The target is intraflagellar transport protein 81 homolog isoform X1 from Aculeata, or possibly one domain of it: MSENVKFIVTEINKLLGRNYSIIGFNILNTEDLLQILCSVLMKIQQQDSDTDIKLNSPEENSIYVLTALRILNYQSDVDPILFRQGLVRGEVEIIHPILKWLLMHIDTVQKRTYLSQFLVKVRYQSFFTT

Our starting design is an 86-residue minibinder: NFYNIYLFPLKGRSPTSVIAKALTSPYRLSARRLGPNRYRVSLVAGDGEYQLEAIVEPEEPVEESEEEGKERAMAVLAEYLRSFLQ

The predicted pose of the binder on its target:
């Protein structure tokens, strides 16, 4: 949807200080798209790690995204296996909804990231499968 | 039992970044007792470039020796890390 891409580009340019046009954003390759998602997540956490993102493999960047999204409690209708595969491959169908969600809820996401990454509750003795 | 984990970033990296690094490369855990049922667990990954400290404690008191408490606290943090792979 072109209105979704216009929103994403506008907000990414504001958040990351970039100058993407809509056309320029739409022709980004899949590796670049995953790297942009990593940059958005790191910016939300008040980190500047563009060098690390560019040195990481798509697999490493996808694990960072999965870690961050789990902490933010991102909900997806996509099968978890297909979701993880789409992240590694930089698929538009996986990444654009994530970007839209993050950018639409940026203030709430920033507060949640701060609180949730420092305080965690874990159930230790109740691992299912036994 | 439920455990609380309080995470403290070290060397300027967020807990999210350190956890993600630990999921993709070797890491080491060590523990120190702070008091009854309260342990400090250190996570080190990426040749020491990624470091995280955690205070781990159960919501309800548990019977344990110091050795048992250290191992359990490290296991709790490890379980948290493993949960990202599920």
């Amino acid at each position: 949807m072109s209105e979704n891409v216009k929103f994403i580009v506008t907000e990414i340019n504001k958040l990351l200080g970039r100058n993407y046009s809509i056309i320029g954003f739409n022709i980004l390759n899949t590796e670049d798209l995953l790297q942009i998602l990593c940059s958005v997540l790191m910016k939300i956490q008040q980190q500047d790690s563009d060098t690390d993102i560019k040195l990481n493999s798509p697999e490493e960047n996808s694990i960072y995204v999965l870690t961050a999204l789990r902490i933010l409690n991102y909900q997806s209708d996509v099968d978890p296996i297909l979701f993880r595969q789409g992240l590694v491959r930089g698929e538009v169908e996986i990444i654009h909804p994530i970007l839209k969600w993050l950018l639409m809820h940026i203030d709430t996401v920033q507060k949640r990231t701060y609180l949730s990454q420092f305080l965690v509750k874990v159930r230790y003795q109740s691992f299912f499968t036994t | 039992n439920f455990y609380n984990i309080y995470l403290f970033p070290l060397k300027g990296r967020s807990p999210t970044s350190v956890i993600a690094k630990a999921l993709t490369s070797p890491y080491r855990l060590s523990a120190r007792r702070l008091g009854p049922n309260r342990y400090r667990v250190s996570l080190v990954a990426g040749d020491g470039e990624y470091q995280l400290e955690a205070i781990v404690e159960p919501e309800e008191p548990v019977e344990e020796s110091e050795e048992e408490g250290k191992e359990r606290a490290m296991a709790v943090l490890a379980e948290y890390l493993r949960s990202f792979l599920q």

The site has two parts. The binder's first strand pairs with the target's backbone from F118 to Y124, while its two helices meet a helical face that includes target I63, Y64, T67, R70 and I71. Every structure and binding outcome here comes from computation, with nothing measured. Each candidate is built on the best design so far, the incumbent, and all changes are to the binder.

## Candidate 1

Do A20T and E59K improve predicted binding?

No, they make it far worse. Binder A20 rests against target Y64, and binder E59 forms a salt bridge with target K121. The variant has no reliable pose, so we can only infer that threonine crowds the helix contact or that lysine introduces repulsion.

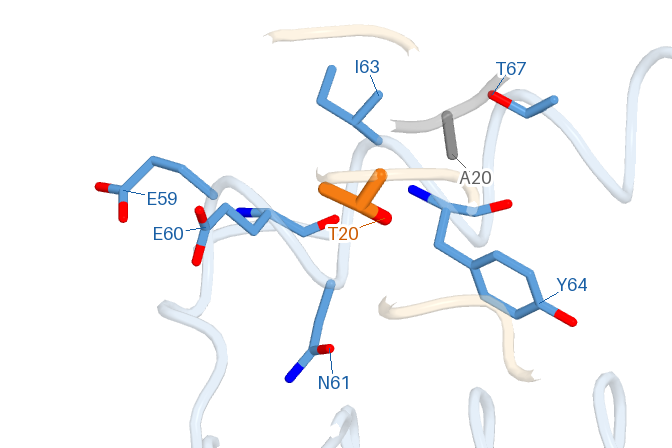
A20T is overlaid on the earlier pose, old side chain gray and new orange, with target residues including I63, Y64 and T67 in blue. In every panel, a dashed line is a polar contact in that particular model; some don't hold up in repeat predictions, and the text doesn't count them.

## Candidate 2

Are N4S, I5K, L7E and F84I together an improvement or a regression?

A large predicted regression, with no dependable placement. Binder I5 and L7 lie against target V122 and F118, greasy partners that probably suit charges poorly. Binder N4 is peripheral, but F84 covers target T67, R70 and I71, so losing its ring may also matter.

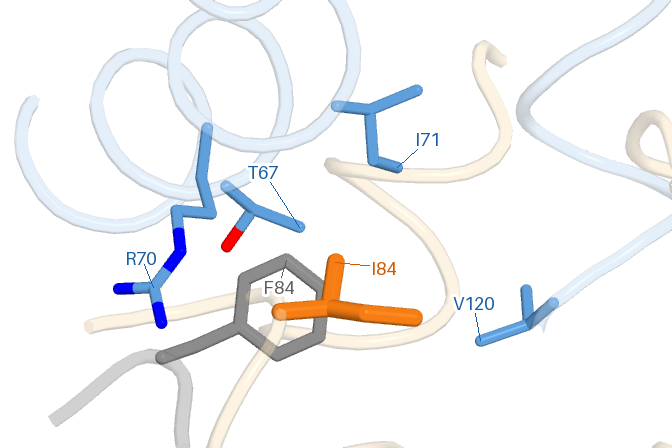
F84I is overlaid on the earlier pose beside target T67, R70 and I71.

## Candidate 3

Which word fits predicted binding with Y3F, S14N, I19H and A20I: stronger or weaker?

Weaker, by far. In the incumbent, Y3 meets target Y124, S14 hydrogen-bonds to target Q45 and Q47, and I19 and A20 touch target T67 and Y64. Polar histidine and bulky isoleucine may spoil the helix's fit, though no trustworthy pose emerges to show it.

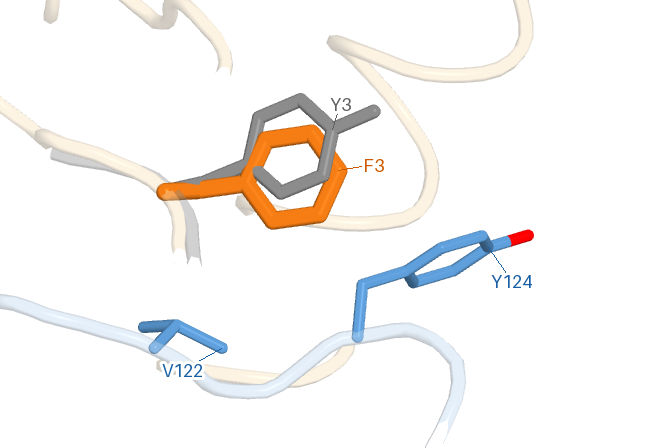
Y3F is overlaid on the earlier pose near target V122 and Y124.

## Candidate 4

Would ordering A20V with Q86N be expected to give us a better binder?

No, a much worse one, which cannot be placed reliably. Binder Q86 only grazes target R70 and R84, so suspicion falls on valine beside target Y64. Threonine, isoleucine and valine have all accompanied losses at binder position 20, suggesting little room for branching.

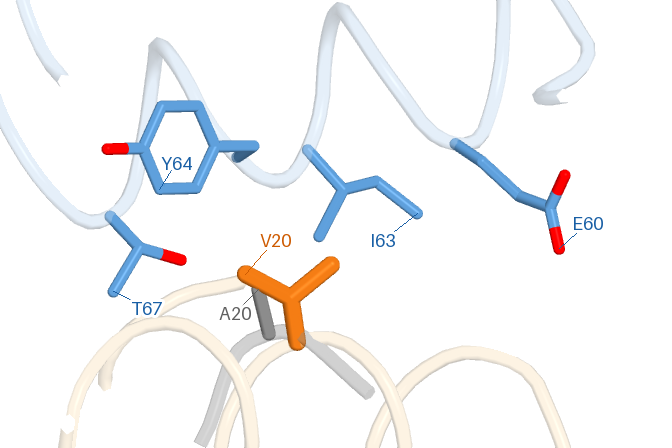
A20V is shown with target E60, I63, Y64 and T67.

## Candidate 5

With N1S, Y6W, T16I and S17D, is the binder stronger or weaker than the incumbent?

Stronger, by prediction, and this becomes the incumbent. The pose shifts, sliding the strand pairing along: binder Y3 bonds to the backbone of target Y124 instead of V122, and S1 pairs with target S126 and F128. Binder W6 spreads its larger ring over target K121 as well as L119.

On the helix, I16 gives up threonine's hydrogen bonds but offers a hydrophobic side chain to target Y64, A68 and I71. Binder D17 bonds to target Q45 as well as Q47. No single change can claim the gain.

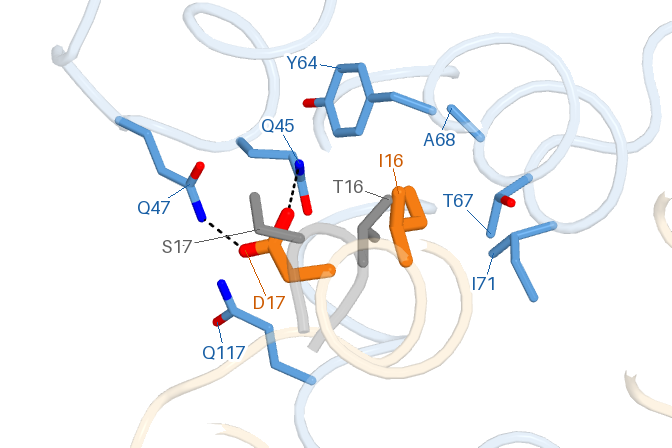
T16I and S17D appear among target Q45, Q47, Y64, A68 and I71.

## Candidate 6

Do W6Y and D17S improve binding?

No, they worsen it in the prediction. Tyrosine still touches target L119 and K121, but serine loses aspartate's hydrogen bonds to target Q45 and Q47. That loss is a plausible cause, although the smaller ring may contribute.

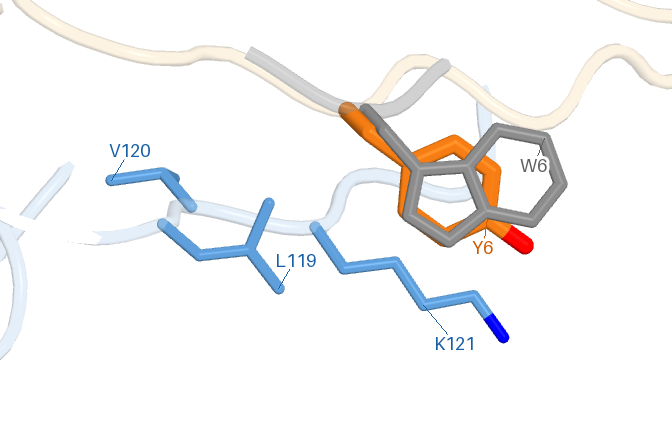
W6Y is shown beside target L119, V120 and K121.

## Candidate 7

Is Y3H with F84W an improvement or a regression?

A severe computed regression, leaving the pose uncertain. Binder Y3 belongs to the paired strand and lies against target S126. Tryptophan may be too large for F84's place by target T67, R70 and I71, but histidine could also be responsible.

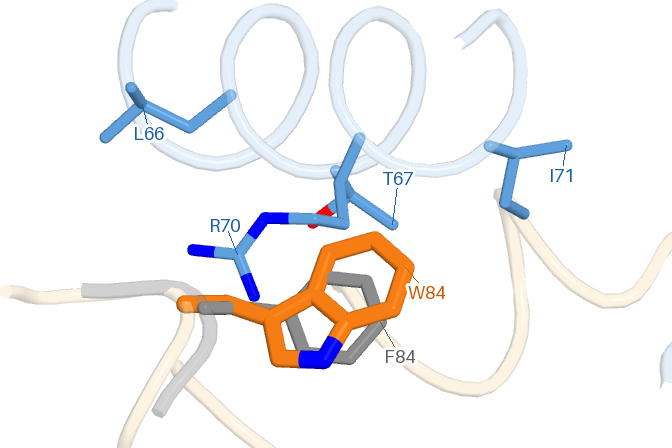
F84W appears with target L66, T67, R70 and I71.

## Candidate 8

Stronger or weaker: which describes binding with S1N, W6Y, F8R and A20S?

Weaker, as modelled. Binder N1 keeps its backbone pairing with target S126 but loses F128, and neither Y6 nor R8 retains the contact with target L119. Binder S20 preserves alanine's contacts, so a loosened strand seems the likelier explanation.

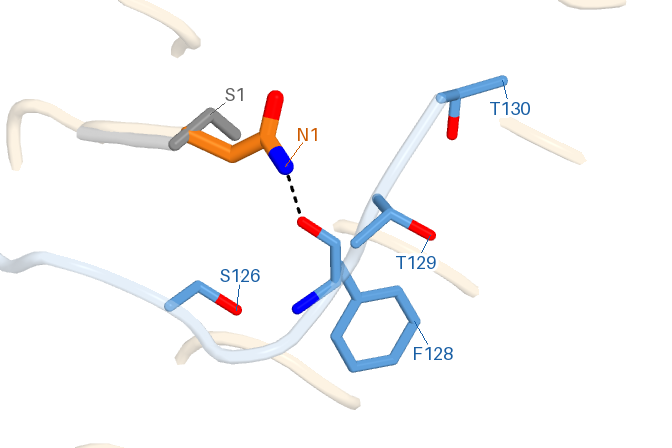
S1N is shown near target S126, F128, T129 and T130.

## Candidate 9

Would ordering I5M with P15I give us a better binder?

Yes, a better one is predicted, and both changes carry forward. Flexible M5 keeps the backbone bond to target V122 and now lies against both V122 and Y124. Binder I15 touches target V120 but drops proline's contact with target S116. A better hydrophobic fit may outweigh losses elsewhere, including binder D17's bond to target Q45, though neither change is tested alone.

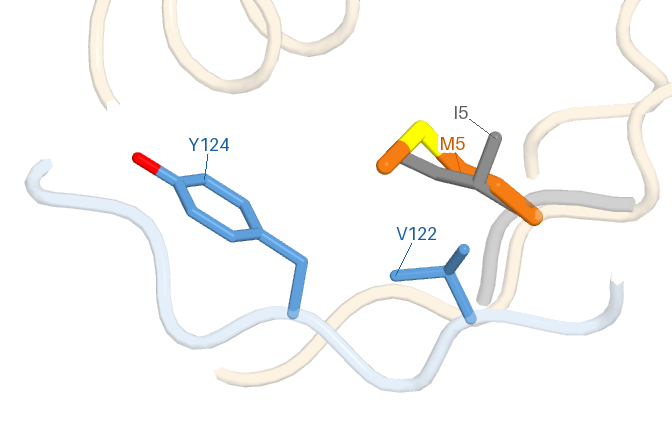
I5M appears beside target V122 and Y124.

## Candidate 10

Do L7Y, F8L, E59A and R72K improve predicted binding?

No, it becomes much worse, with no convincing pose. In the incumbent, L7 pairs with target V120, F8 covers target L119, and R72 is marginal. Alanine cannot keep binder E59's salt bridge, now with target R123, which may compound a disturbance of the strand.

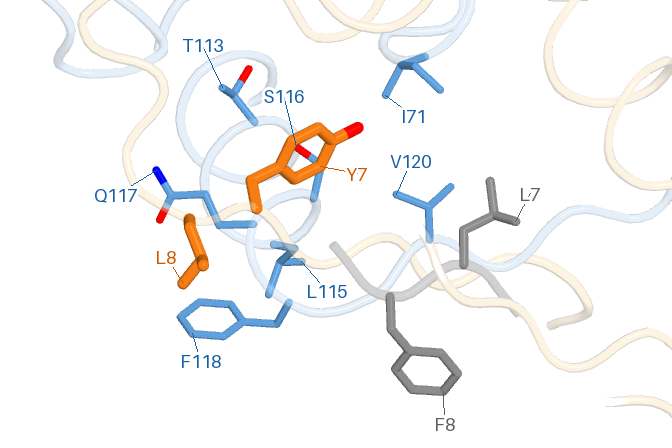
L7Y and F8L are overlaid on the earlier pose near target I71, F118 and V120.

## Candidate 11

Do P9S and F84K amount to an improvement or a regression?

A large regression is predicted, and the placement is unresolved. Binder P9 sits against target Q117 and F118, where serine would offer less nonpolar surface. Lysine replaces an aromatic ring with a positive charge near target R70, plausibly repelling it.

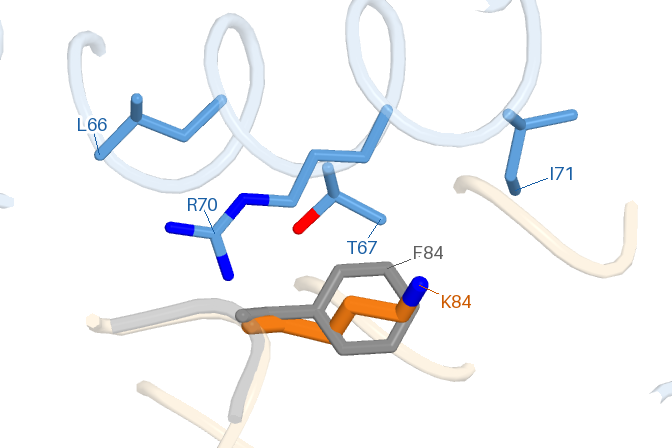
F84K is shown with target L66, T67, R70 and I71.

## Candidate 12

Should we call binding with S1N and W6Y stronger or weaker?

Weaker, by prediction. Binder N1 again loses the bonds to target F128's backbone, while Y6 keeps tryptophan's partners. Serine's compact hydroxyl may suit this end of the strand, although a cost from tyrosine remains possible.

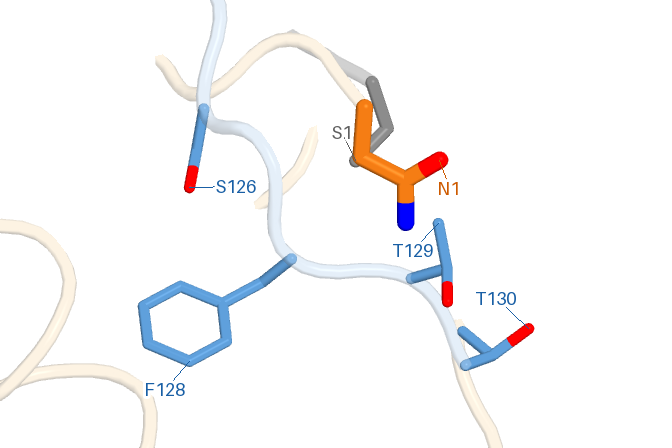
S1N appears beside target S126, F128, T129 and T130.

## Candidate 13

Would an order for S1Q, M5I, W6Y and I16T bring a better binder?

No, we expect a worse one. Glutamine reaches target T130 but loses F128, isoleucine gives up side-chain contact with target V122, and threonine exchanges target I71 for T67. Binder Y6 keeps the same neighbors. Poorer strand anchoring and reduced hydrophobic contact could both contribute.

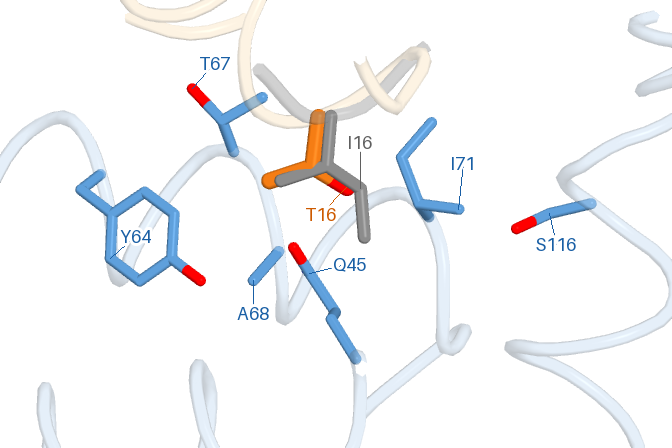
I16T is shown among target Y64, T67, A68 and I71.

## Candidate 14

Is the variant with S14N, D17Y, V76M and F84E stronger or weaker than the incumbent?

Far weaker in the prediction. Binder N14 still bonds to target Q45, Y17 switches from target Q47 to D52, and M76 moves from target F128 to S126. Binder E84 forms a salt bridge with target R84 but abandons T67, R70 and I71, and binder S1 loses target F128. The new polar contacts apparently cannot repay these losses.

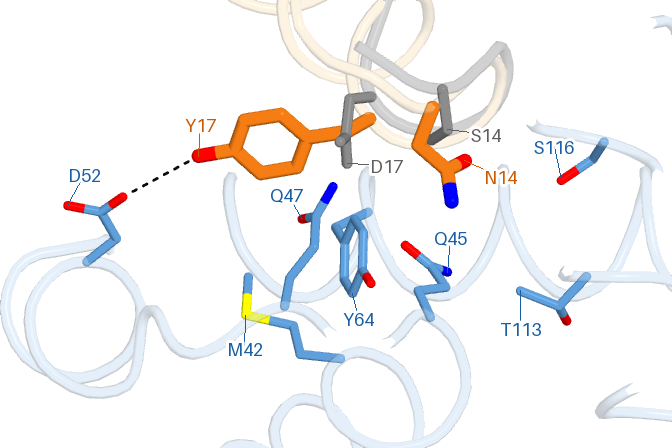
S14N and D17Y appear with target Q45, Q47, D52 and Y64.

## Candidate 15

Do L23F and V76I improve binding?

No, computed binding is far worse. Binder F23 still meets target I63, while I76 moves from target F128 to V122 and Y124. Binder N4 and T24 lose target K121 and I63, respectively. Extra bulk may unsettle the fit, but the contacts hardly explain so large a drop.

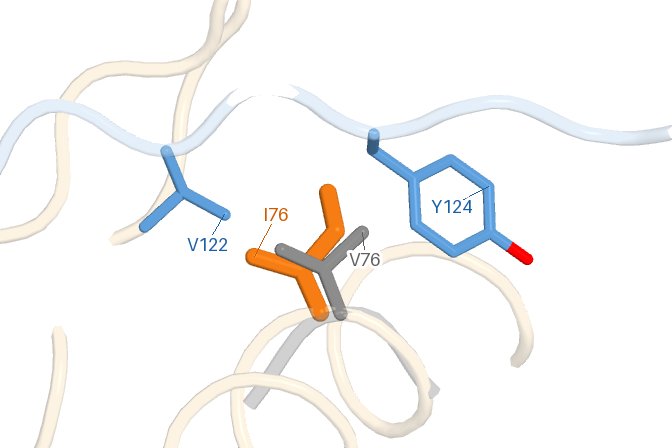
V76I is shown near target V122 and Y124, with the old binder overlaid on the new pose.

## Candidate 16

Are D17S, A20S, R72K and F84L an improvement or a regression?

A steep predicted regression. Binder S17 keeps the bond to target Q47, S20 stays against target Y64, and K72 reaches target T129. Leucine, however, retains only target R70, losing T67 and I71, and binder S83 loses a bond to R70. Hydrophobicity alone may not replace phenylalanine's shape.

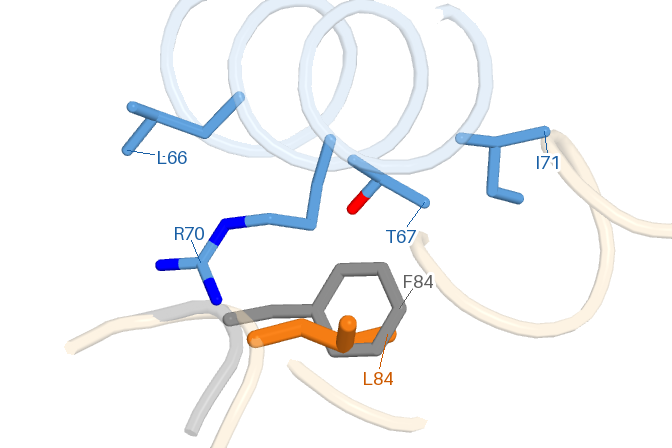
F84L appears beside target L66, T67, R70 and I71.

## Candidate 17

Which describes predicted binding with F2K, Y3L, I16Y and E79Y: stronger or weaker?

Much weaker, with no credible pose. The strand loses rings that touch target R123, Q125 and S126. Tyrosine may overfill I16's place by target A68 and I71, or disrupt binder E79's hydrogen bonds to target S126 and F127. We cannot separate these possibilities.

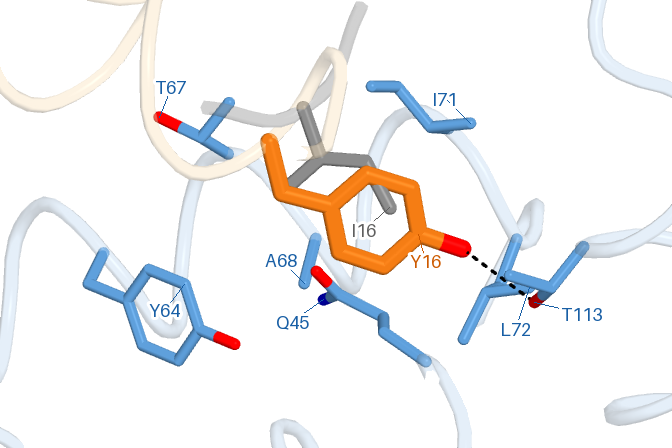
I16Y is shown among target Y64, T67, A68 and I71.

## Candidate 18

Would ordering N4Y with M5I give us a better binder?

No, a worse one is expected. Binder Y4 meets target R123 instead of K121, and binder E59 no longer rests against R123, perhaps because the ring intrudes. Isoleucine keeps methionine's partners here, so the contacts leave its role unclear.

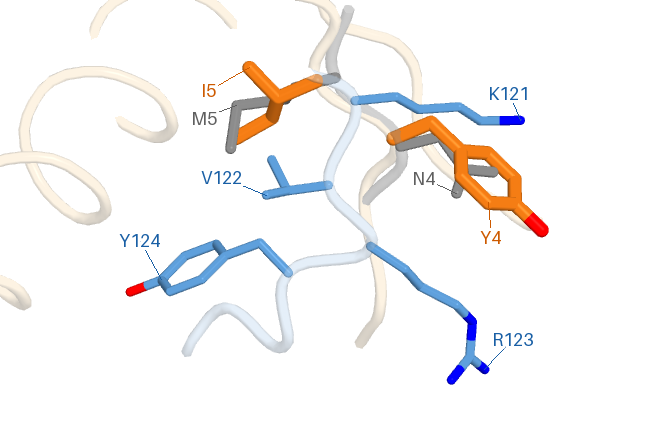
M5I and N4Y appear with target K121, V122, R123 and Y124.

## What the target wants

Candidate 9 is the best overall, carrying N1S, I5M, Y6W, P15I, T16I and S17D. It is predicted to bind far better than the start, with a confidently modelled interface.

Its sequence is: SFYNMWLFPLKGRSIIDVIAKALTSPYRLSARRLGPNRYRVSLVAGDGEYQLEAIVEPEEPVEESEEEGKERAMAVLAEYLRSFLQ

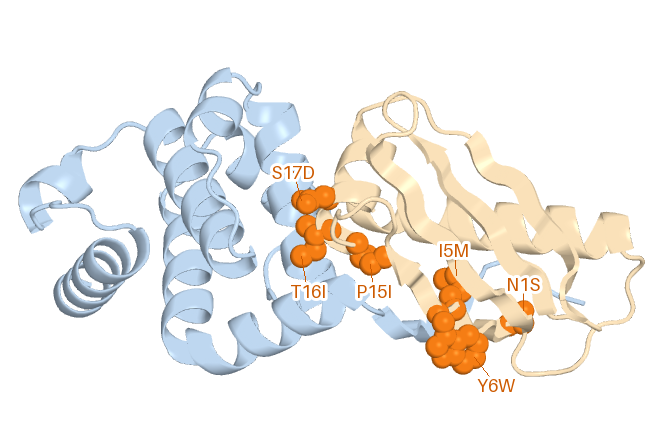
The whole final complex shows the target in pale blue and the binder in pale orange, with side chains changed from the start as orange spheres.

The predictions favor a binder strand paired along target V120, V122, Y124 and S126. It does best with a small hydroxyl at position 1 for target F128's backbone, flexible hydrophobic methionine at 5, and aromatic rings at 6 and 8 over target L119.

On the binder's helices, they favor isoleucine at 15 and 16, aspartate at 17 near target Q47, and small alanine at 20. Phenylalanine at 84 spans target T67, R70 and I71, and every candidate replacing it fares far worse. Binder glutamates at 59 and 79 supply a salt bridge to target R123 and hydrogen bonds to target S126 and F127.

The predictions discourage charges at the strand's hydrophobic positions, branching at binder position 20, and added bulk at 23 and 76. Because every candidate combines changes, each of these preferences remains an inference.